# Reading side-chain substitutions in a minibinder to a NERD domain protein

The target was a NERD domain-containing protein from Nitrospina.

Target sequence: MVSVLRQLGNEYRVIENATVPTPDGIIQIDYLVVSPYGLFVINERNDSGRVRVQAGQREWEVRGMGGGLIYNPLWRNRQAINHIENKLGDLPIASLVVFPNAKLEGIPDGEVVTGRQLLPAIRKARHEVLSAEQQESVLTWFGER

Starting binder: SHSRAVLEFFDREVSPFAGDPDYSESPLLDHYARKFLREQYGPNVDEAAVRAAYEQFRELLRQ

Here is the predicted structure of the unmutated complex.
């Protein structure tokens, strides 16, 4: 998905494999996108088949080859976002989970996307909500670790 | 059917994006729902309440 994210243009800074320290260890963020339009914490899932999206549920069903139950991937993003907010303050941060290899079923949610939906979902945030100073504070914090 | 608190927060924080049909599907809407609840009830937000606030803001944006 990083090659897709690089199509966003020069207003967007993409950090791969960003890390957030917590009292219980380190949370890895697959992609952190920094822009005037918000921060995007992105988790990439490699599950194949059909994923039943139930945003409020602890586990989601995946049908097809290699199927079963997966833990709600939005919860990992929420933990990461909470720690960013504890360190850097209240910032406009979006949570995205991308399934480039699966078909999504269930109740639509703006936070869960297919591979081809990733850029359109990010681009729906078109209003400047982060100052250049706020963006640099985020980049410095993740760049110095 | 929306409370005054919801409408006041919407007018201040969310309504600047009103009229953009894509914004009712924006991944930032969850952020504003949680911000609203933190302002109303403190830092320990209830996930069911987040869902309810999210849907209220989504509905208001689609008007």
């Amino acid at each position: 998905m990083v090659s897709v994210l690089r199509q966003l243009g020069n207003e967007y800074r993409v950090i791969e494999n960003a890390t957030v320290p917590t009292p219980d260890g380190i949370i890895q963020i697959d992609y952190l996108v920094v822009s005037p339009y918000g921060l995007f914490v992105i988790n990439e899932r490699n599950d194949s088949g059909r994923v039943r999206v139930q945003a409020g549920q602890r586990e989601w069903e995946v049908r097809g080859m290699g199927g079963g139950l997966i833990y709600n991937p939005l919860w990992r993003n929420r933990q990461a976002i909470n720690h960013i907010e504890n360190k850097l303050g209240d910032l406009p941060i979006a949570s995205l989970v991308v399934f480039p290899n699966a078909k999504l079923e269930g109740i639509p949610d703006g936070e869960v996307v297919t591979g081809r939906q990733l850029l359109p979902a990010i681009r729906k945030a078109r209003h400047e909500v982060l100052s250049a100073e706020q963006q640099e504070s985020v980049l410095t914090w993740f760049g110095e670790r | 059917s929306h409370s005054r608190a919801v409408l006041e927060f919407f007018d201040r924080e969310v309504s600047p994006f009103a009229g953009d049909p894509d914004y009712s599907e924006s991944p930032l809407l969850d952020h504003y729902a949680r911000k609203f609840l933190r302002e109303q009830y403190g830092p320990n937000v209830d996930e069911a309440a987040v869902r309810a606030a999210y849907e209220q803001f989504r509905e208001l944006l689609r008007q």

All structures and binding changes described here were predicted by computation rather than measured.

## Helix 3 and the contacts around the target's H127

The first mutant combined L28V and R34Q in the binder's helix 3. L28 lay against the target's P92, I93, A94 and A125, while R34 rested on the target's R78 despite their shared positive charge. The pair likely made a far looser binder than the starting design, and no reliable bound position emerged. A shorter, branched valine may have underfilled the nonpolar patch, although its effect could not be separated from that of R34Q.

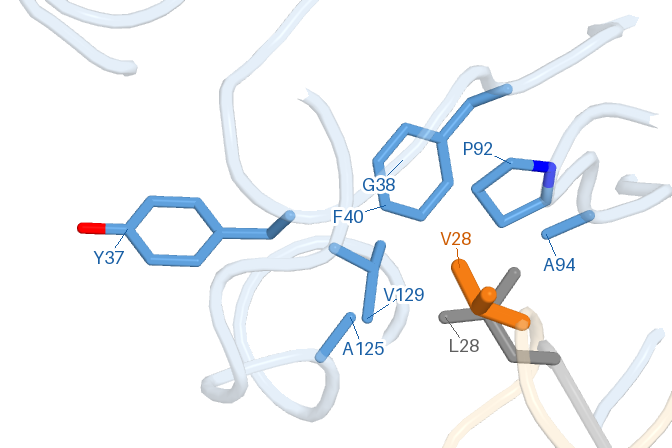
L28V is shown with the old side chain gray, the new one orange and target residues, including F40, P92, A94 and A125, blue. Throughout, dashed lines are the polar contacts of just the one model drawn; a bond that most other predictions lack is treated as absent in the text.

The next mutant paired F17R with H31Y. F17, in helix 1, touched the target's H127 and V129. H31, in helix 3, met the target's P92 and hydrogen-bonded to its L91 backbone. This variant probably bound far worse than the current lead, still the starting design, and its placement was uncertain. Either a charge beside the target's nonpolar V129 or a poorly fitting tyrosine could have been responsible.

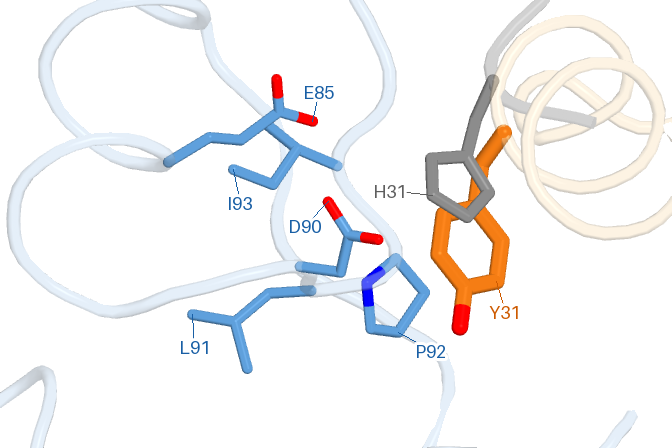
H31Y is shown with the target's E85, D90, L91, P92 and I93.

F17L alone replaced the ring that touched the target's H127 and V129. Predicted affinity held steady, and the lead was unchanged. L17 kept contact with H127 and added a backbone hydrogen bond to it, but no longer reached V129. The binder's Y23 also left H127, and its K35 lost a salt bridge to the target's D90. A smaller hydrophobic side chain seemed sufficient at position 17.

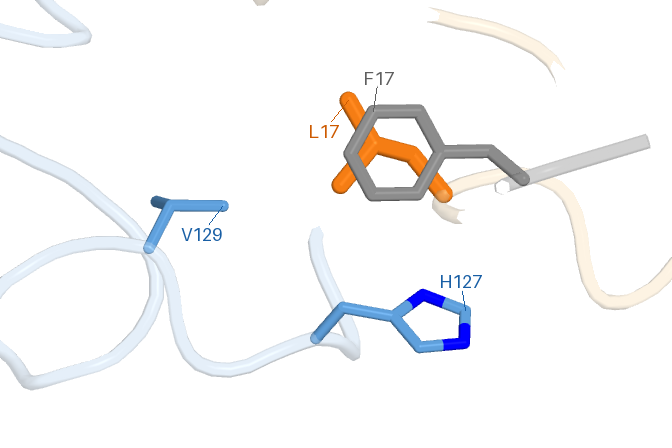
F17L is shown beside the target's H127 and V129.

D20F and E25D changed two acidic residues. D20, in a binder loop, grazed the target's R126 and H127, and E25, in helix 2, leaned on the target's K124. The computed effect on binding was strongly unfavorable, with no dependable complex to inspect. Removing one acid and shortening another may have spoiled the match to this basic stretch of the target.

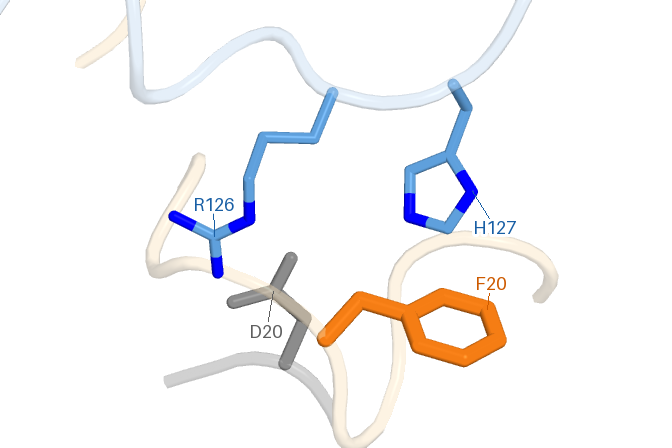
D20F is laid onto the earlier design's pose near the target's R126 and H127.

P16L and R34Y replaced a helix 1 proline that brushed the target's H127 and the arginine beside the target's R78. Together they were a large setback for predicted binding, and the binder could not be placed with confidence. Both mutants that removed R34 had fared badly, so its apparent charge conflict offered no easy gain, though each carried a second substitution that could have caused the loss.

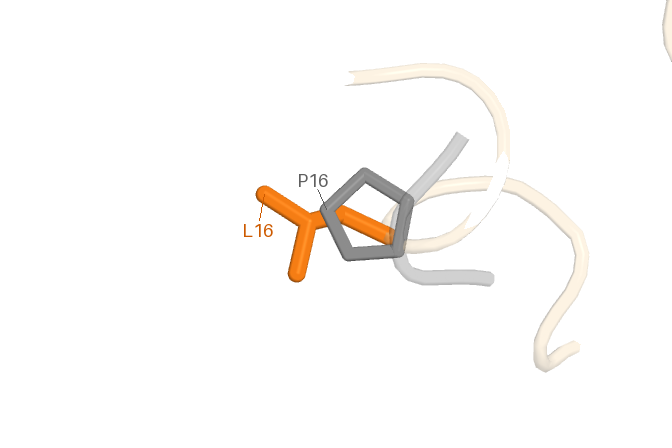
P16L is laid onto the earlier design's pose, with no target residue close enough to draw.

P27G and L28M altered neighbors in helix 3. P27 sat against the target's A94, L96 and A121, next to the patch covered by L28. In the prediction, this variant bound much less strongly than the current lead and had no well-defined bound position. Glycine probably gave up both nonpolar surface and backbone rigidity, while flexible methionine may have fitted less snugly than leucine.

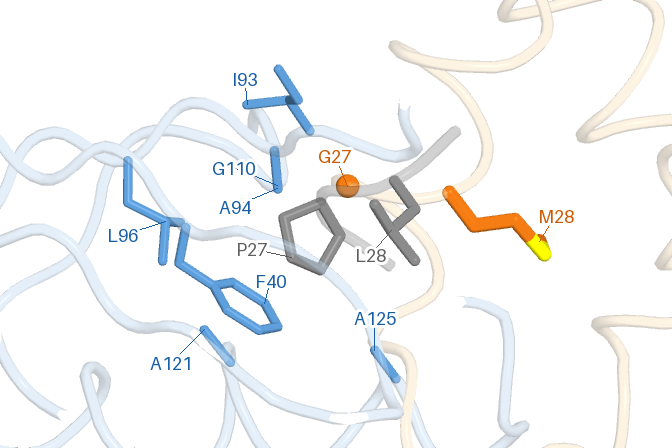
P27G and L28M are laid onto the earlier design's pose near the target's F40, I93, A94, L96, A121 and A125.

## Helix 2 and its flanking residues

E25Q and H31F changed the glutamate on the target's K124 and the histidine bonded to the target's L91 backbone. The modelled binder was neither tighter nor looser than the current lead, so neither substitution was kept. Q25 stayed on K124 and gained a hydrogen bond to it. F31 lay against the target's L91 and P92 without the histidine's hydrogen bond, and the binder's K35 lost its salt bridge to the target's D90. Gains and losses may have cancelled.

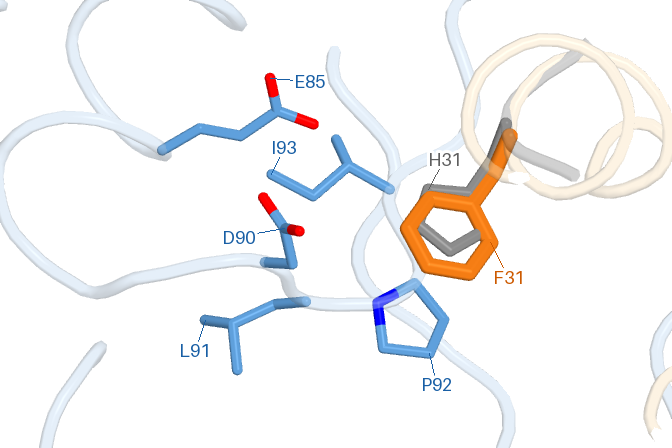
H31F is shown among the target's E85, D90, L91, P92 and I93.

Y23F removed the hydroxyl from a helix 2 tyrosine that rested on the target's H127. This variant was predicted to bind far better, and it became the current lead. F23 now contacted the target's A125, and the binder's P27 gained contact with the target's E111. Because the substitution came alone, the gain could be assigned to it. A hydroxyl is costly to bury without a hydrogen-bond partner, so its removal plausibly let the ring settle against a small nonpolar side chain.

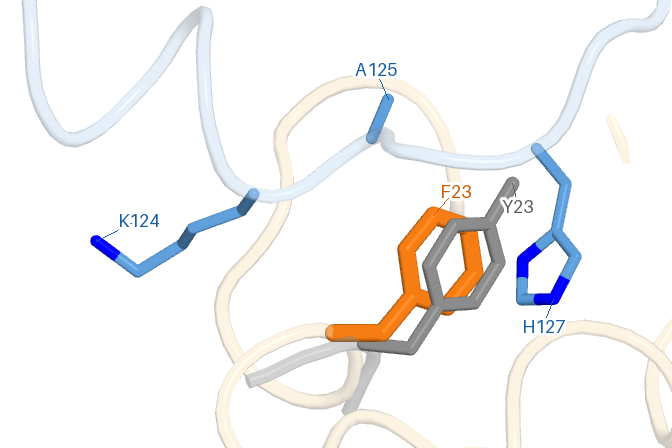
Y23F is shown with the target's K124, A125 and H127.

With F23 in place, the next mutant added E25D and Y32I. E25 touched the target's K124, while Y32, in helix 3, only skimmed the target's P92 and V129. Predicted affinity declined sharply. D25 still reached K124, but I32 had no lasting target contact, and both contacts gained with Y23F disappeared. New links from the binder's D20 and D22 to the target's H127 and R126, respectively, did not compensate. The binder may have shifted toward that loop, through either substitution.

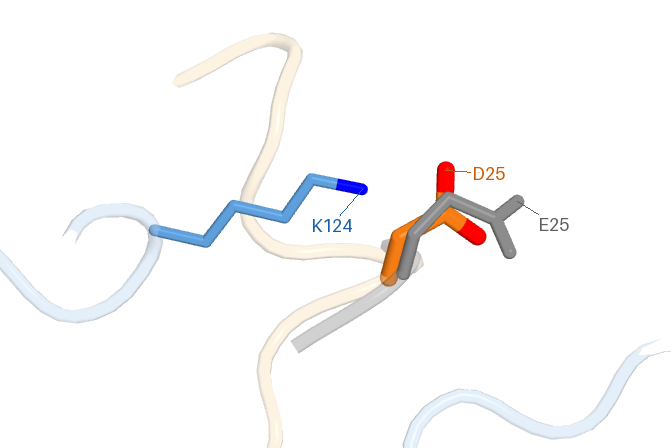
E25D is shown next to the target's K124.

P27Y replaced the proline that now touched the target's A94, L96, E111 and A121. Its predicted effect on binding was strongly unfavorable, and no trustworthy bound arrangement remained. The site probably suited proline's compact, rigid ring, which would explain poor results with bulky tyrosine here and with glycine in the earlier pair.

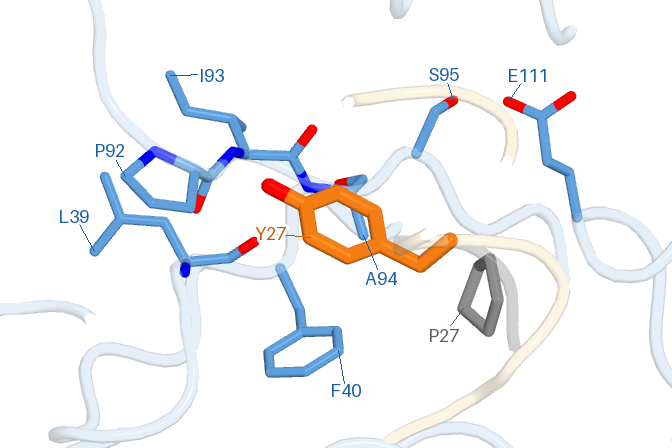
P27Y is laid onto the earlier design's pose near the target's F40, P92, I93, A94, S95 and E111.

D20G removed a loop side chain that, in the current lead, lay against the target's R126. It was a setback for modelled binding. Even so, the binder's D22 gained a salt bridge to R126, and its Y54 hydrogen-bonded to the backbone of the target's G110. Losing an acid beside arginine, or loosening the loop with glycine, may have outweighed those additions.

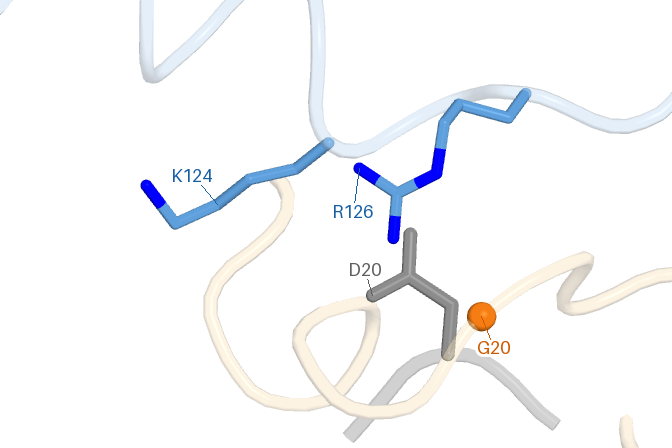
D20G is shown near the target's K124 and R126.

## Helix 4, with sites on helices 1 and 3

P16Q and Y54K changed two marginal contacts: P16 brushed the target's H127, and Y54, in helix 4, scarcely reached the target's G110. This variant was predicted to bind more strongly than the current lead, and both substitutions were carried forward. Q16 lay against H127 and hydrogen-bonded to it, and K54 formed a salt bridge with the target's D109, although the binder's F23 lost contact with the target's A125. Either new polar pairing, or both, could have supplied the gain.

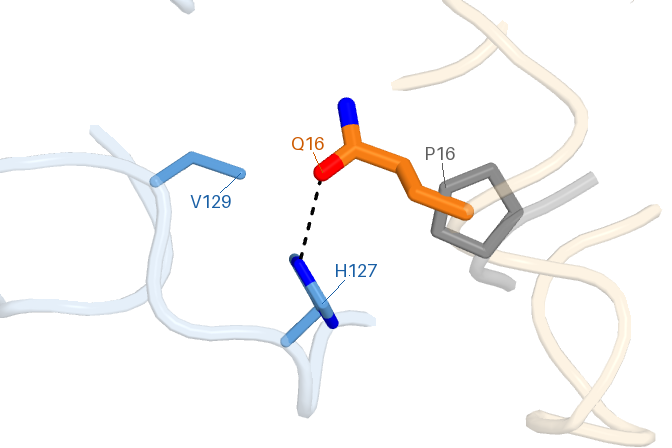
P16Q is shown beside the target's H127 and V129.

R62L replaced an arginine near the end of helix 4 that had no persistent target contact. It likely made the binder neither tighter nor looser, and the lead stayed as it was. L62 also found no partner, consistent with a position outside the interface. Elsewhere, the binder's Q16 exchanged its side-chain contacts with the target's H127 for a backbone hydrogen bond.

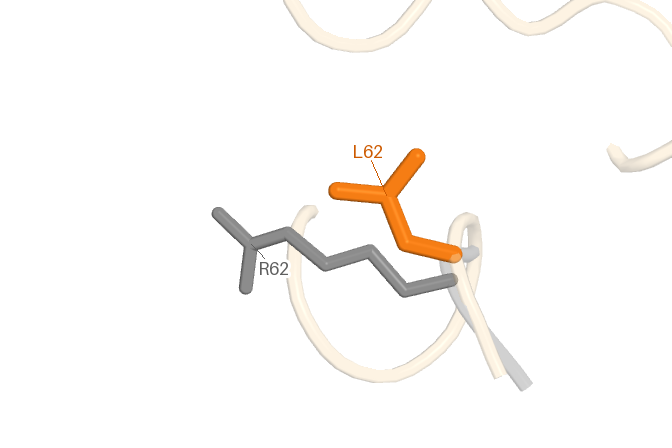
R62L is shown with no target residue near enough to draw.

P27L and R51E changed the proline on the target's A94, L96, E111 and A121, and a helix 4 arginine that by now only grazed the target's G56. This variant probably bound far worse than the current lead. L27 retained only L96 and E111, and E51 made no stable contact. The binder's Q16 left the target's H127, while its D20 and D22 rearranged along that same target loop. Leucine may have been too large for the proline's site, and E51 may have been repelled by the target's D109, which R51 had paired with in the starting design.

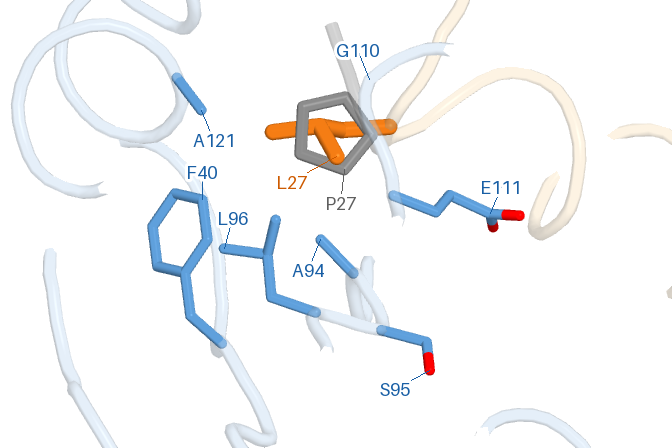
P27L is shown with target residues including A94, L96, E111 and A121.

L61I and R62L together altered the end of helix 4, where neither original residue held on to the target. The pair was an improvement for predicted binding, and this mutant became the current lead. Neither new side chain made a lasting target contact. The binder's Q16 lost its side-chain contacts with the target's H127, and its D20 lost a hydrogen bond to the target's R126 backbone, so the contacts did not explain the gain. Since R62L alone had been neutral, L61I or the combination appeared responsible.

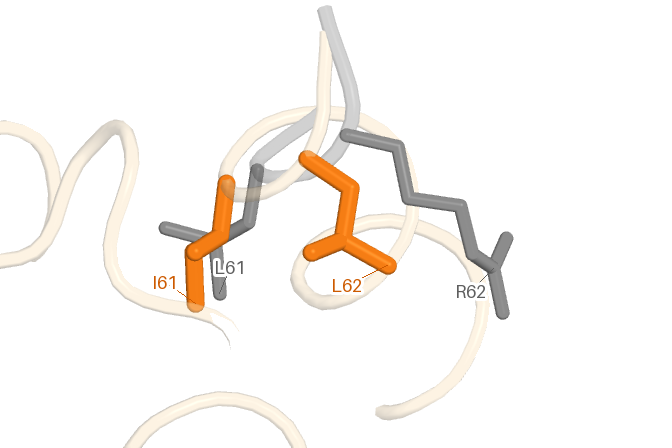
L61I and R62L are shown with no target residue within drawing distance.

H31F and A53M replaced the histidine on the target's L91 and P92 and a helix 4 alanine with no regular target partner. The computed effect on binding was about nil, and the pair was not kept. F31 lay against the target's D90, L91 and P92, while M53 stayed unengaged. The binder's K54 gained a salt bridge to the target's E111, but its K35 and R38 lost theirs to the target's D90 and E85. Once more, phenylalanine seemed to trade polar contacts for packing without net benefit.

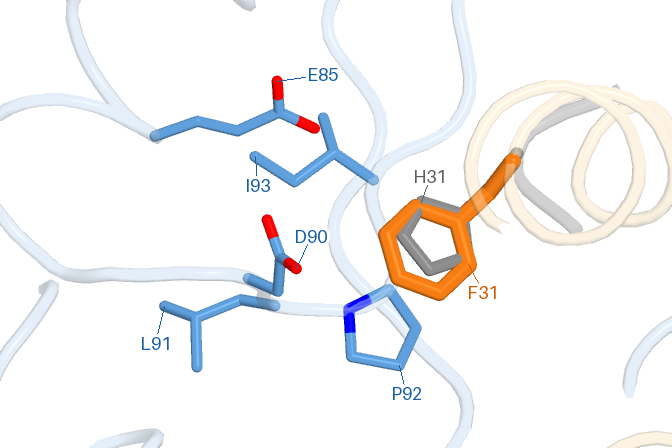
H31F is shown against the target's E85, D90, L91, P92 and I93.

## The whole interface

The best design overall carried P16Q, Y23F, Y54K, L61I and R62L, and was predicted to bind far better than the start, with a confidently modelled interface.

Final binder: SHSRAVLEFFDREVSQFAGDPDFSESPLLDHYARKFLREQYGPNVDEAAVRAAKEQFRELILQ

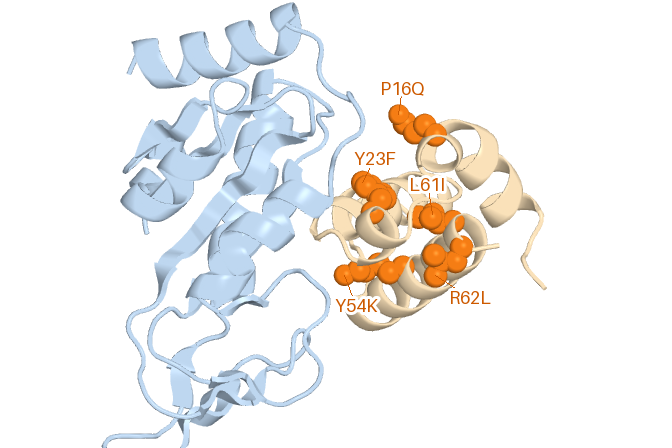
The final complex is shown with the target pale blue, the binder pale orange and the side chains that differ from the start as orange spheres.

The predictions favored a closely fitted nonpolar center: the binder's P27 on the target's A94 and L96, its L28 on the target's P92, I93 and A94, and its F23 on the target's A125. Phenylalanine in place of tyrosine at position 23 was the clearest single gain. Binder position 17 accepted phenylalanine or leucine, and position 31 accepted histidine or, in paired substitutions, phenylalanine.

Around that center, the favored design matched the target's charges. The binder's acidic D20, D22 and E25 faced the target's K124, R126 and H127, with the binder's Q16 alongside. Its basic K35 and R38 met the target's D90 and E85, and its K54 and R58 met the target's D109.

The predictions argued against a bulky ring at binder position 27 and glycine at 20. Less certainly, because the substitutions came in pairs, they also disfavored other replacements of P27, changes to L28 or R34, aspartate at 25, arginine at 17 and an acid at 51. Overall, they favored preserving the compact hydrophobic fit and giving the target's surrounding loops complementary polar partners.